The starting design was a nanobody of 121 residues, modelled against a largely helical face of its target, a CdiI immunity protein domain-containing protein from Actinomycetes.

Target sequence: MIDEEFSAALRAYHEAWHQYRYDPARQRGEAVLKQRFLAAVGSERGPELWAAIRALQAEADRVPDLGGPLTNYIDAIYAWAATHPEVDPSEMRAIIDPLIFNHR

Starting nanobody: QVQLVETGGGLVQPGGSLRLSCTASGFDDHPYSMNWVRQAPGKGLEWLSSISDEDGATLYADSVKGRFTISRDNAKNTLYLQMNSLQPDDTAVYFCAKIVRYGYYYYEVYWGQGTQVTVSS

A model of the two together, with the target as the first chain:
Amino acid sequence: MIDEEFSAALRAYHEAWHQYRYDPARQRGEAVLKQRFLAAVGSERGPELWAAIRALQAEADRVPDLGGPLTNYIDAIYAWAATHPEVDPSEMRAIIDPLIFNHR
Amino acid sequence: QVQLVETGGGLVQPGGSLRLSCTASGFDDHPYSMNWVRQAPGKGLEWLSSISDEDGATLYADSVKGRFTISRDNAKNTLYLQMNSLQPDDTAVYFCAKIVRYGYYYYEVYWGQGTQVTVSS
């Protein structure tokens, strides 16, 4: 069963990450990204959802990257993502896009 | 249509070994990986290992690296997981999964029904 609140939070996180990534002022740091996320989600549920997203991200960070073609890492990330059926697959971009970007 | 059937589960003593098999049938022209995933009682799904259809590259989660070996026999269309040095916390239902990749952002998952592995003295 898809967790609709968490999946929507992931989409908000992804949008905040995009704004953060492409900010011409290049303001950096977790606090900047978190503030953008909280502005989108609201202060009541936002902190709890942020913590849950960070836990999911920490899990994804442990997926091995042994070098070689990028598609090997992408396959591993997809295999990890499949272990979270509660997340709408289209919303997994919130976790996957930053990892692929940093992998370049 | 893709069908996956796992076999080889059972009861084994700590320190023992077991080999799981997953027989695949059905079509797919897209790039894919074959995977082992487990679910311990009361826990979420844990990815264990994968093997790529393109180059046969293998990957392992740290929790099983050095103890488990993924392999396949293309002539029999069968995936294997050799599990050595089994411990009680390896007790779980083990699933075979086929992940079909569509570019960078799209994938589909096909699951087997799972096979029970119990490690107990």

All structures and outcomes here were computed, with no binding measurements behind them. Numbering runs sequentially along each chain and follows no antibody scheme.

The nanobody used both its framework and its loops. Framework residues V37, L45, W47 and W111 together covered target P64, A79, A82, T83 and P85. In CDR2, D55 hydrogen-bonded to target N72, and L59 lay against target L66 and A76. In CDR3, R101 formed a salt bridge with target D75, while Y104, Y105 and Y107 gathered around target Y78. Each trial mutated the best binder so far, called the reference.

Trial 1 was N35W+D55Q+Y104I. N35 had grazed target A79, D55 had hydrogen-bonded to target N72, and Y104 had rested on target I74 with a backbone hydrogen bond to target Y78. In this variant, the predicted bond with the target was weaker than in the reference. No reliable binding arrangement emerged, and the effects of the three mutations could not be separated.

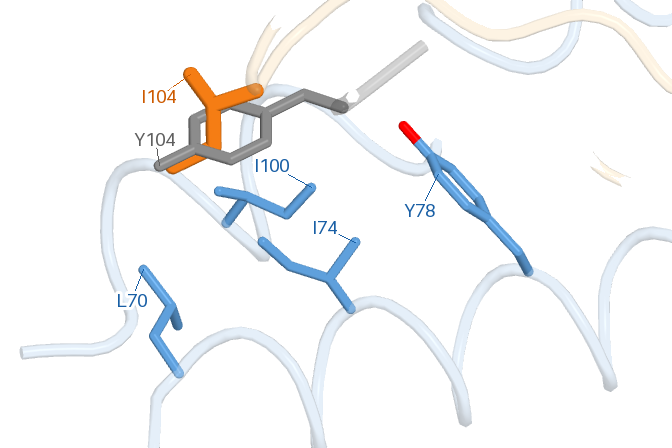
Y104I near target L70, I74, Y78 and I100, with the old side chain gray, the new one orange and target residues blue. The close-ups each come from a single predicted structure, whose polar contacts are dashed; the discussion ignores those that don't recur across predictions.

Trial 2, D55L+Y106W, changed the hydrogen-bond partner of target N72 and a tyrosine that brushed target Y78. The variant was predicted to associate less readily than the reference, and its position on the target was uncertain. A leucine side chain cannot hydrogen-bond, which may have contributed, as may the larger ring at 106.

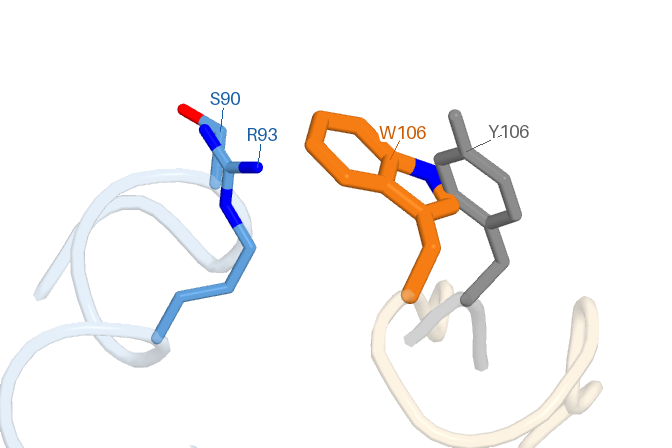
Y106W with target S90 and R93.

Trial 3 made the single CDR1 mutation N35Y, where asparagine had lightly touched target A79. As a result, predicted affinity was lost, and no dependable complex was found. A plausible reading is that a small polar residue fitted against this target helix, whereas an aromatic ring crowded it.

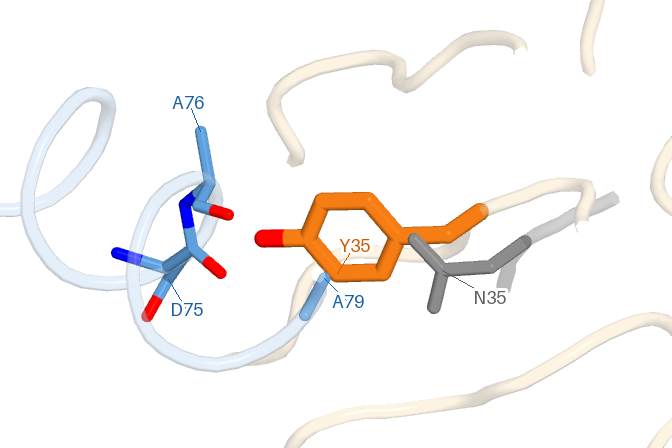
N35Y beside target D75, A76 and A79.

Trial 4 was R101H+Y107L. R101 had lain against target T71, D75 and Y78, pairing its charge with the aspartate, and Y107 had contacted target Y78 and P89. The variant's modelled bond with the target was weaker than the reference's. It could not be placed with confidence. Both side chains became shorter, so either might have fallen short of its partners.

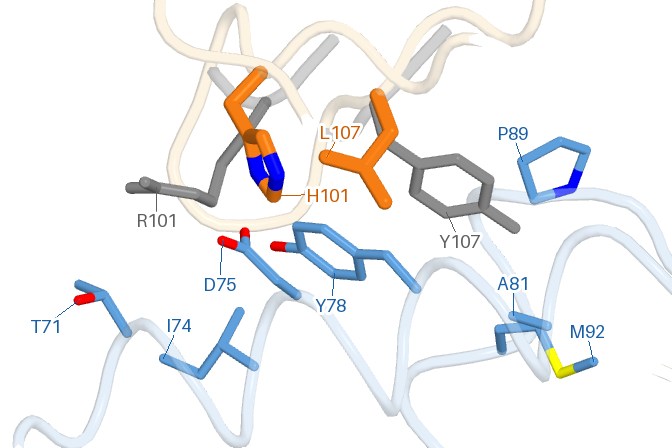
R101H+Y107L overlaid on the earlier design's pose, with target T71, D75, Y78 and P89.

Trial 5, S52H+T58D, altered CDR2, where S52 had skimmed target N72 and D75, and T58 had just reached target L66. This variant was expected to associate less readily than the reference. Its contacts could not be assigned. Histidine may have been too large, or aspartate poorly suited to a place beside a leucine.

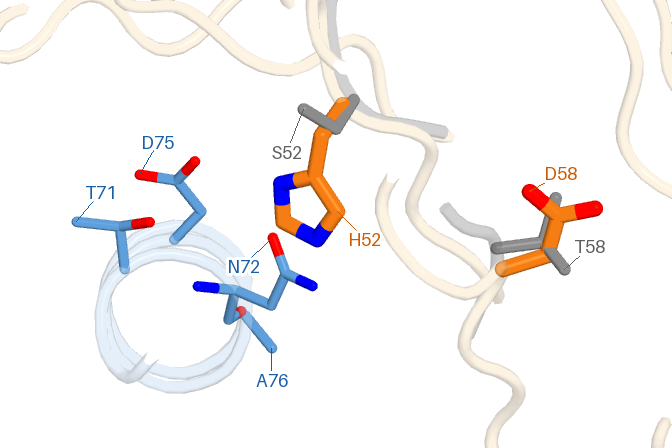
S52H+T58D with target T71, N72, D75 and A76.

Trial 6 introduced A57V at a residue in marginal contact with target N72. Predicted affinity was neither appreciably gained nor lost, and the reference stayed as it was. Valine touched target N72 just as lightly, suggesting room for two more methyl groups but little for them to do.

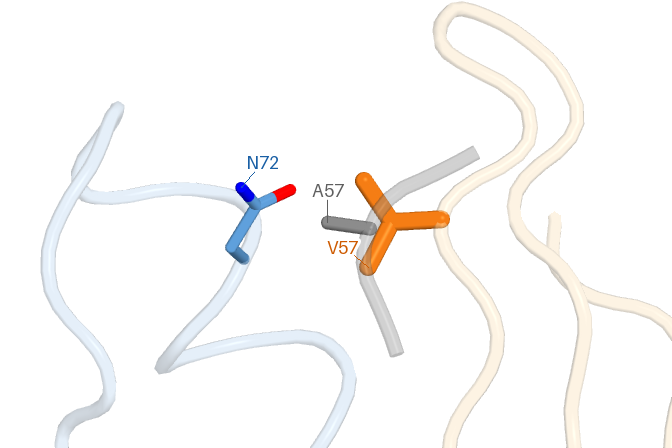
A57V next to target N72.

Trial 7 was L59W+Y105R. L59 had sat against target L66 and A76, while Y105 had contacted target D97 and made a backbone hydrogen bond to target Y78. Computed binding was weaker in the variant than in the reference, with no well-defined complex. Arginine near an aspartate looks attractive, but any benefit may have been outweighed by losing the tyrosine ring or by the bulk of tryptophan at 59.

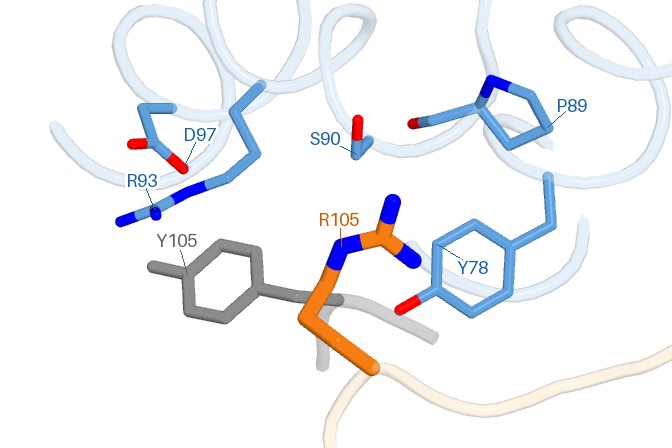
Y105R overlaid on the earlier design's pose, with target Y78, P89, R93 and D97.

Trial 8 took R101H alone, changing the residue that spanned target T71, D75 and Y78. The variant was predicted to associate less readily than the reference and had no trustworthy placement. This half of trial 4 was therefore harmful by itself. Histidine is shorter than arginine and mostly uncharged at neutral pH, so it probably could not maintain the salt bridge to target D75.

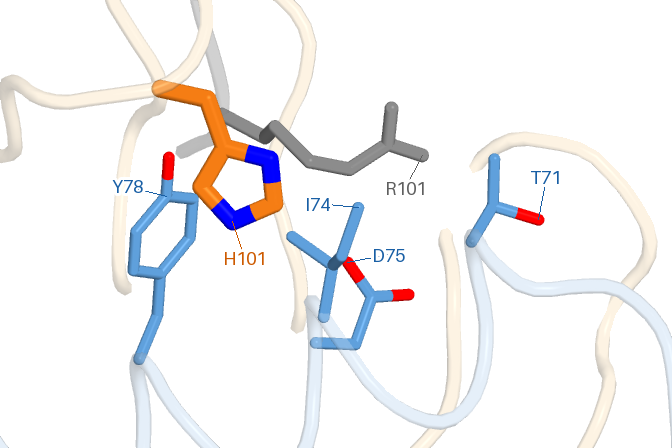
R101H among target T71, I74, D75 and Y78.

Trial 9, R101Y+Y104L, replaced the same arginine and the tyrosine that met target I74 and Y78. With these mutations, computed affinity fell, and the binding geometry was unresolved. Tyrosine offers a broad packing surface but no positive charge, which fits the salt-bridge interpretation, although Y104L may also have mattered.

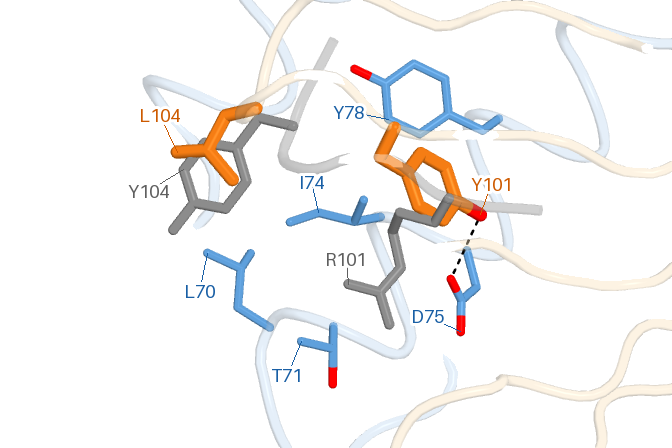
R101Y+Y104L with target L70, T71, I74, D75 and Y78.

Trial 10 was S52G+R101Y, at the serine bordering target N72 and D75 and the arginine paired with that aspartate. The predicted bond was weaker than in the reference, again without a convincing complex. R101Y was the common factor with trial 9 and thus the likelier cause, but it was never tested alone.

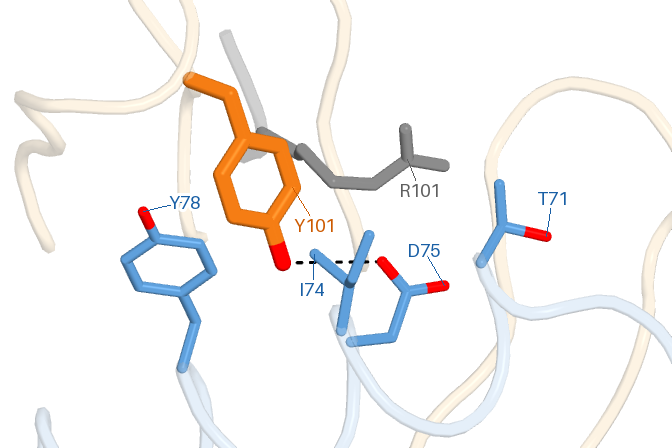
R101Y with target T71, I74, D75 and Y78.

Trial 11 was N35A+I99Y. Both original residues had made glancing contact with target A79, and I99 also with target Y78 and A82. The variant was modelled as associating less readily than the reference, and no clear interface remained to inspect. Alanine may have removed useful polar interactions, or tyrosine may have been too bulky against the helix.

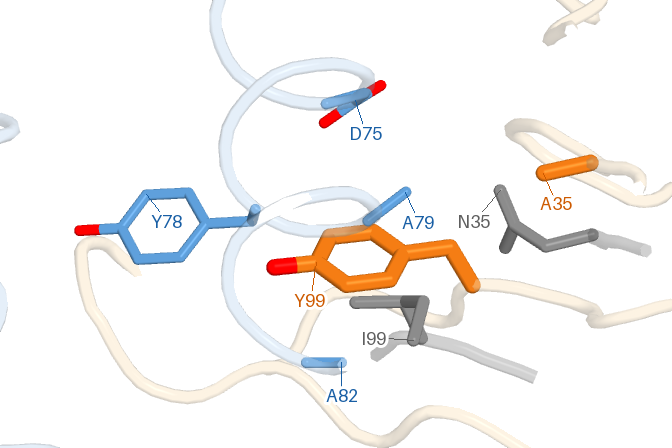
N35A+I99Y facing target D75, Y78, A79 and A82.

Trial 12 was P31D+Y102D+Y106D. P31 in CDR1 and Y102 in CDR3 had no persistent target contact, and Y106 only brushed target Y78. As a result of these mutations, predicted affinity rose greatly, and the variant became the reference. D31 and D102 still made no lasting contact, and D106 remained at the edge of target Y78, but framework W47 gained packing against target V63 and W80. The local contacts did not explain so large a gain. A change in loop shape or seating is possible, and no one mutation can take the credit.

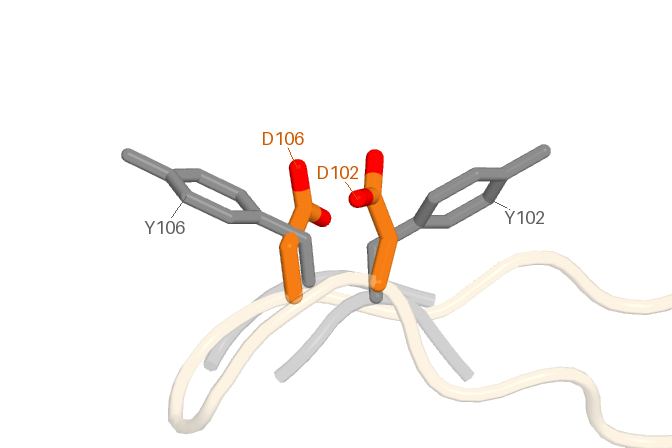
Y102D and Y106D, with no target residue close enough to be drawn.

Trial 13 applied I99D+Y105E+Y107F to this new reference, in which I99 pressed against target Y78 and A79, Y105 against target R93, and Y107 against target Y78. In the variant, the predicted bond was far weaker, and no credible bound structure was obtained. Burying a charge in place of the nonpolar I99 would probably be costly, though the other two mutations could have shared the blame.

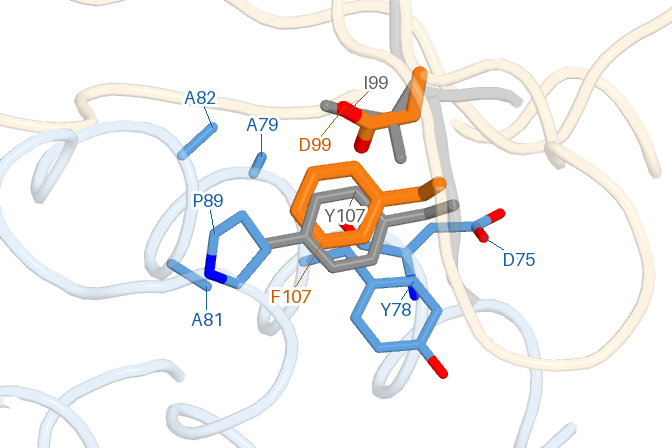
I99D and Y107F overlaid on the earlier design's pose, with target Y78, A79, A82 and P89.

Trial 14 was T58A+Y104S. T58 had grazed target L66, and Y104 had made a backbone hydrogen bond to target Y78. The variant was predicted to associate more readily than the reference and replaced it. A58 and S104 preserved those contacts, and binder W47 added one with target A76. A backbone hydrogen bond needs no particular side chain, which probably explains why the ring was dispensable. Which mutation brought the gain remained unclear.

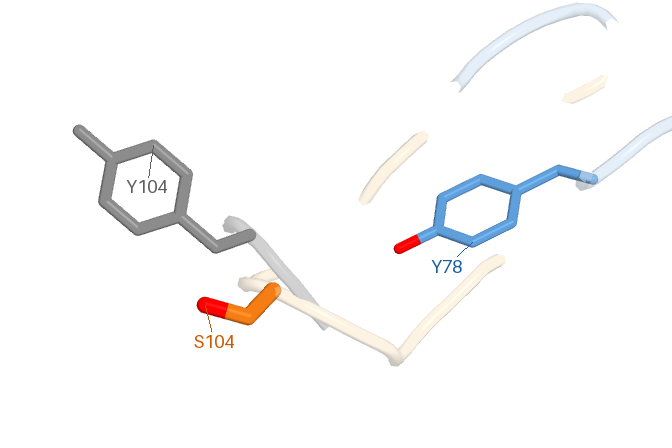
Y104S beside target Y78.

Trial 15 was S33Y+N35Y+A57Y. S33 had sat against target D75 and N35 against target A79, while A57 just reached target N72. These mutations caused a large loss of predicted affinity and left the binder without a reliable placement. N35Y had already been unfavorable alone, and two further rings may have added to the crowding.

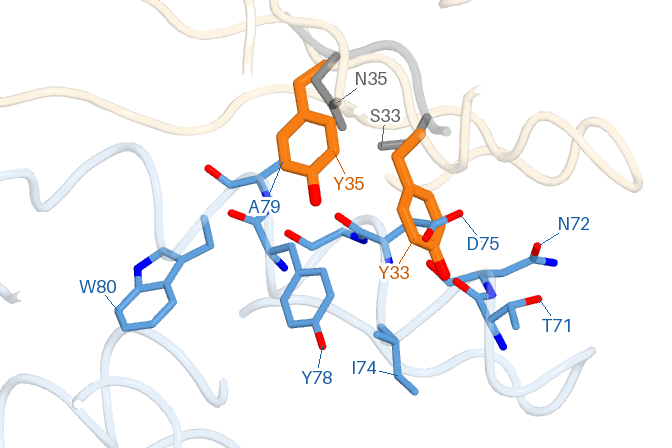
S33Y and N35Y overlaid on the earlier design's pose, with target N72, D75, A76 and A79.

Trial 16 made D29F, at a CDR1 position with no sustained target contact. In the D29F variant, the computed bond was stronger than in the reference, and the mutation was carried forward. F29 made no stable contact either. Elsewhere, binder L45 gained packing with target P85, and binder Y107 with target A81 and M92. Binder W47 lost its contact with target A76, and binder Y105 a hydrogen bond to target D97. The benefit belonged to this one mutation but was presumably indirect, perhaps through the conformation of CDR1.

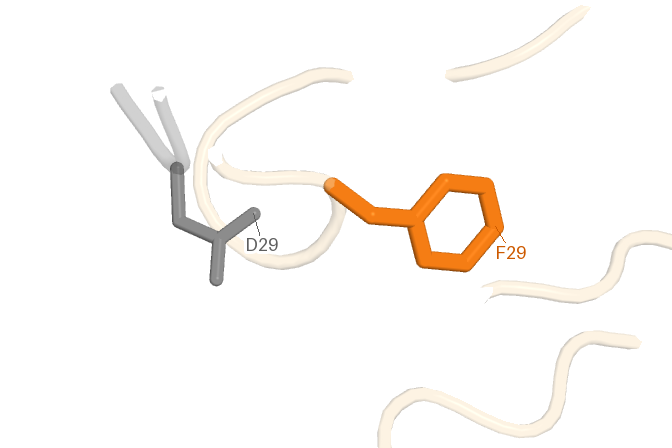
D29F, with the old binder overlaid on the new pose and no target residue near enough to be drawn.

Trial 17, N35I+V109Y, changed the residues resting on target A79 and A82, respectively. The variant was expected to associate far less readily than the reference, and its interface could not be established. Alanines leave a helix surface open to close approach, so a large tyrosine or a branched isoleucine may have spoiled a snug fit.

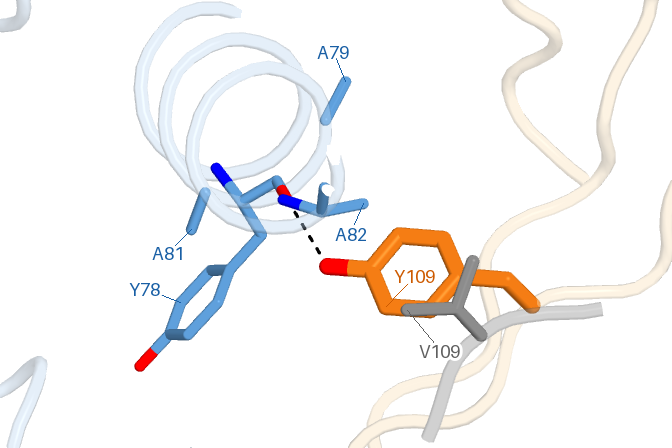
V109Y with target Y78, A79, A81 and A82.

The best design overall was that of trial 16, which carried D29F+P31D+T58A+Y102D+Y104S+Y106D. It was predicted to bind far better than the start, with a confidently modelled interface.

Final nanobody: QVQLVETGGGLVQPGGSLRLSCTASGFDFHDYSMNWVRQAPGKGLEWLSSISDEDGAALYADSVKGRFTISRDNAKNTLYLQMNSLQPDDTAVYFCAKIVRDGSYDYEVYWGQGTQVTVSS

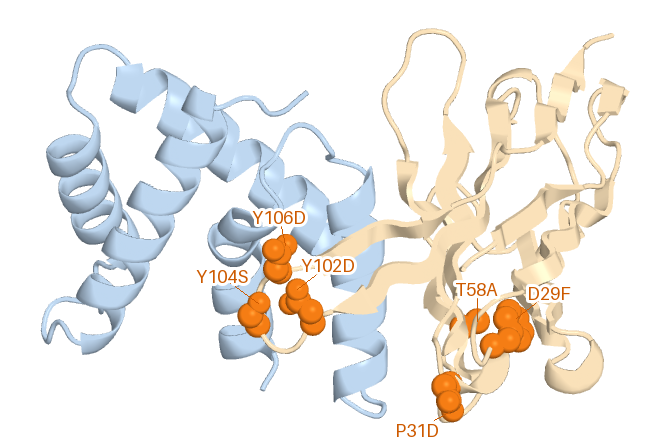
The whole final complex, with the target pale blue, the binder pale orange and side chains that differ from the start as orange spheres.

Taken together, the predictions favored a binder that fitted closely along the target helix running from T71 to T83. Toward one end, the fit was mainly hydrophobic. Binder V37, L45, V109 and W111 covered target A82, T83 and P85, while binder W47 spanned target V63, P64, A79 and W80, and binder L59 met target P64 and L66. The aliphatic binder I99 lay on target Y78, A79 and A82, and the aromatic binder Y107 on target Y78, A81, P89 and M92. The framework residues were never mutated, so their importance was inferred from contacts alone.

At the other end, the predictions favored polar partners, most clearly arginine at binder 101 opposite target D75. Binder S33 also hydrogen-bonded to that aspartate, binder S52 and D55 to target N72, and binder E54 to target T71. Binder D53 sat close to the like charge of target D75, a possible liability that went untested.

The predictions argued against replacing binder R101 or putting tyrosine in place of the compact, polar N35. Less directly, they disfavored bulky rings at binder 33, 52, 59, 99 and 109, and a charge at 99. They favored keeping those central side chains while changing the binder's periphery, with phenylalanine at 29, aspartates together at 31, 102 and 106, and small residues together at 58 and 104.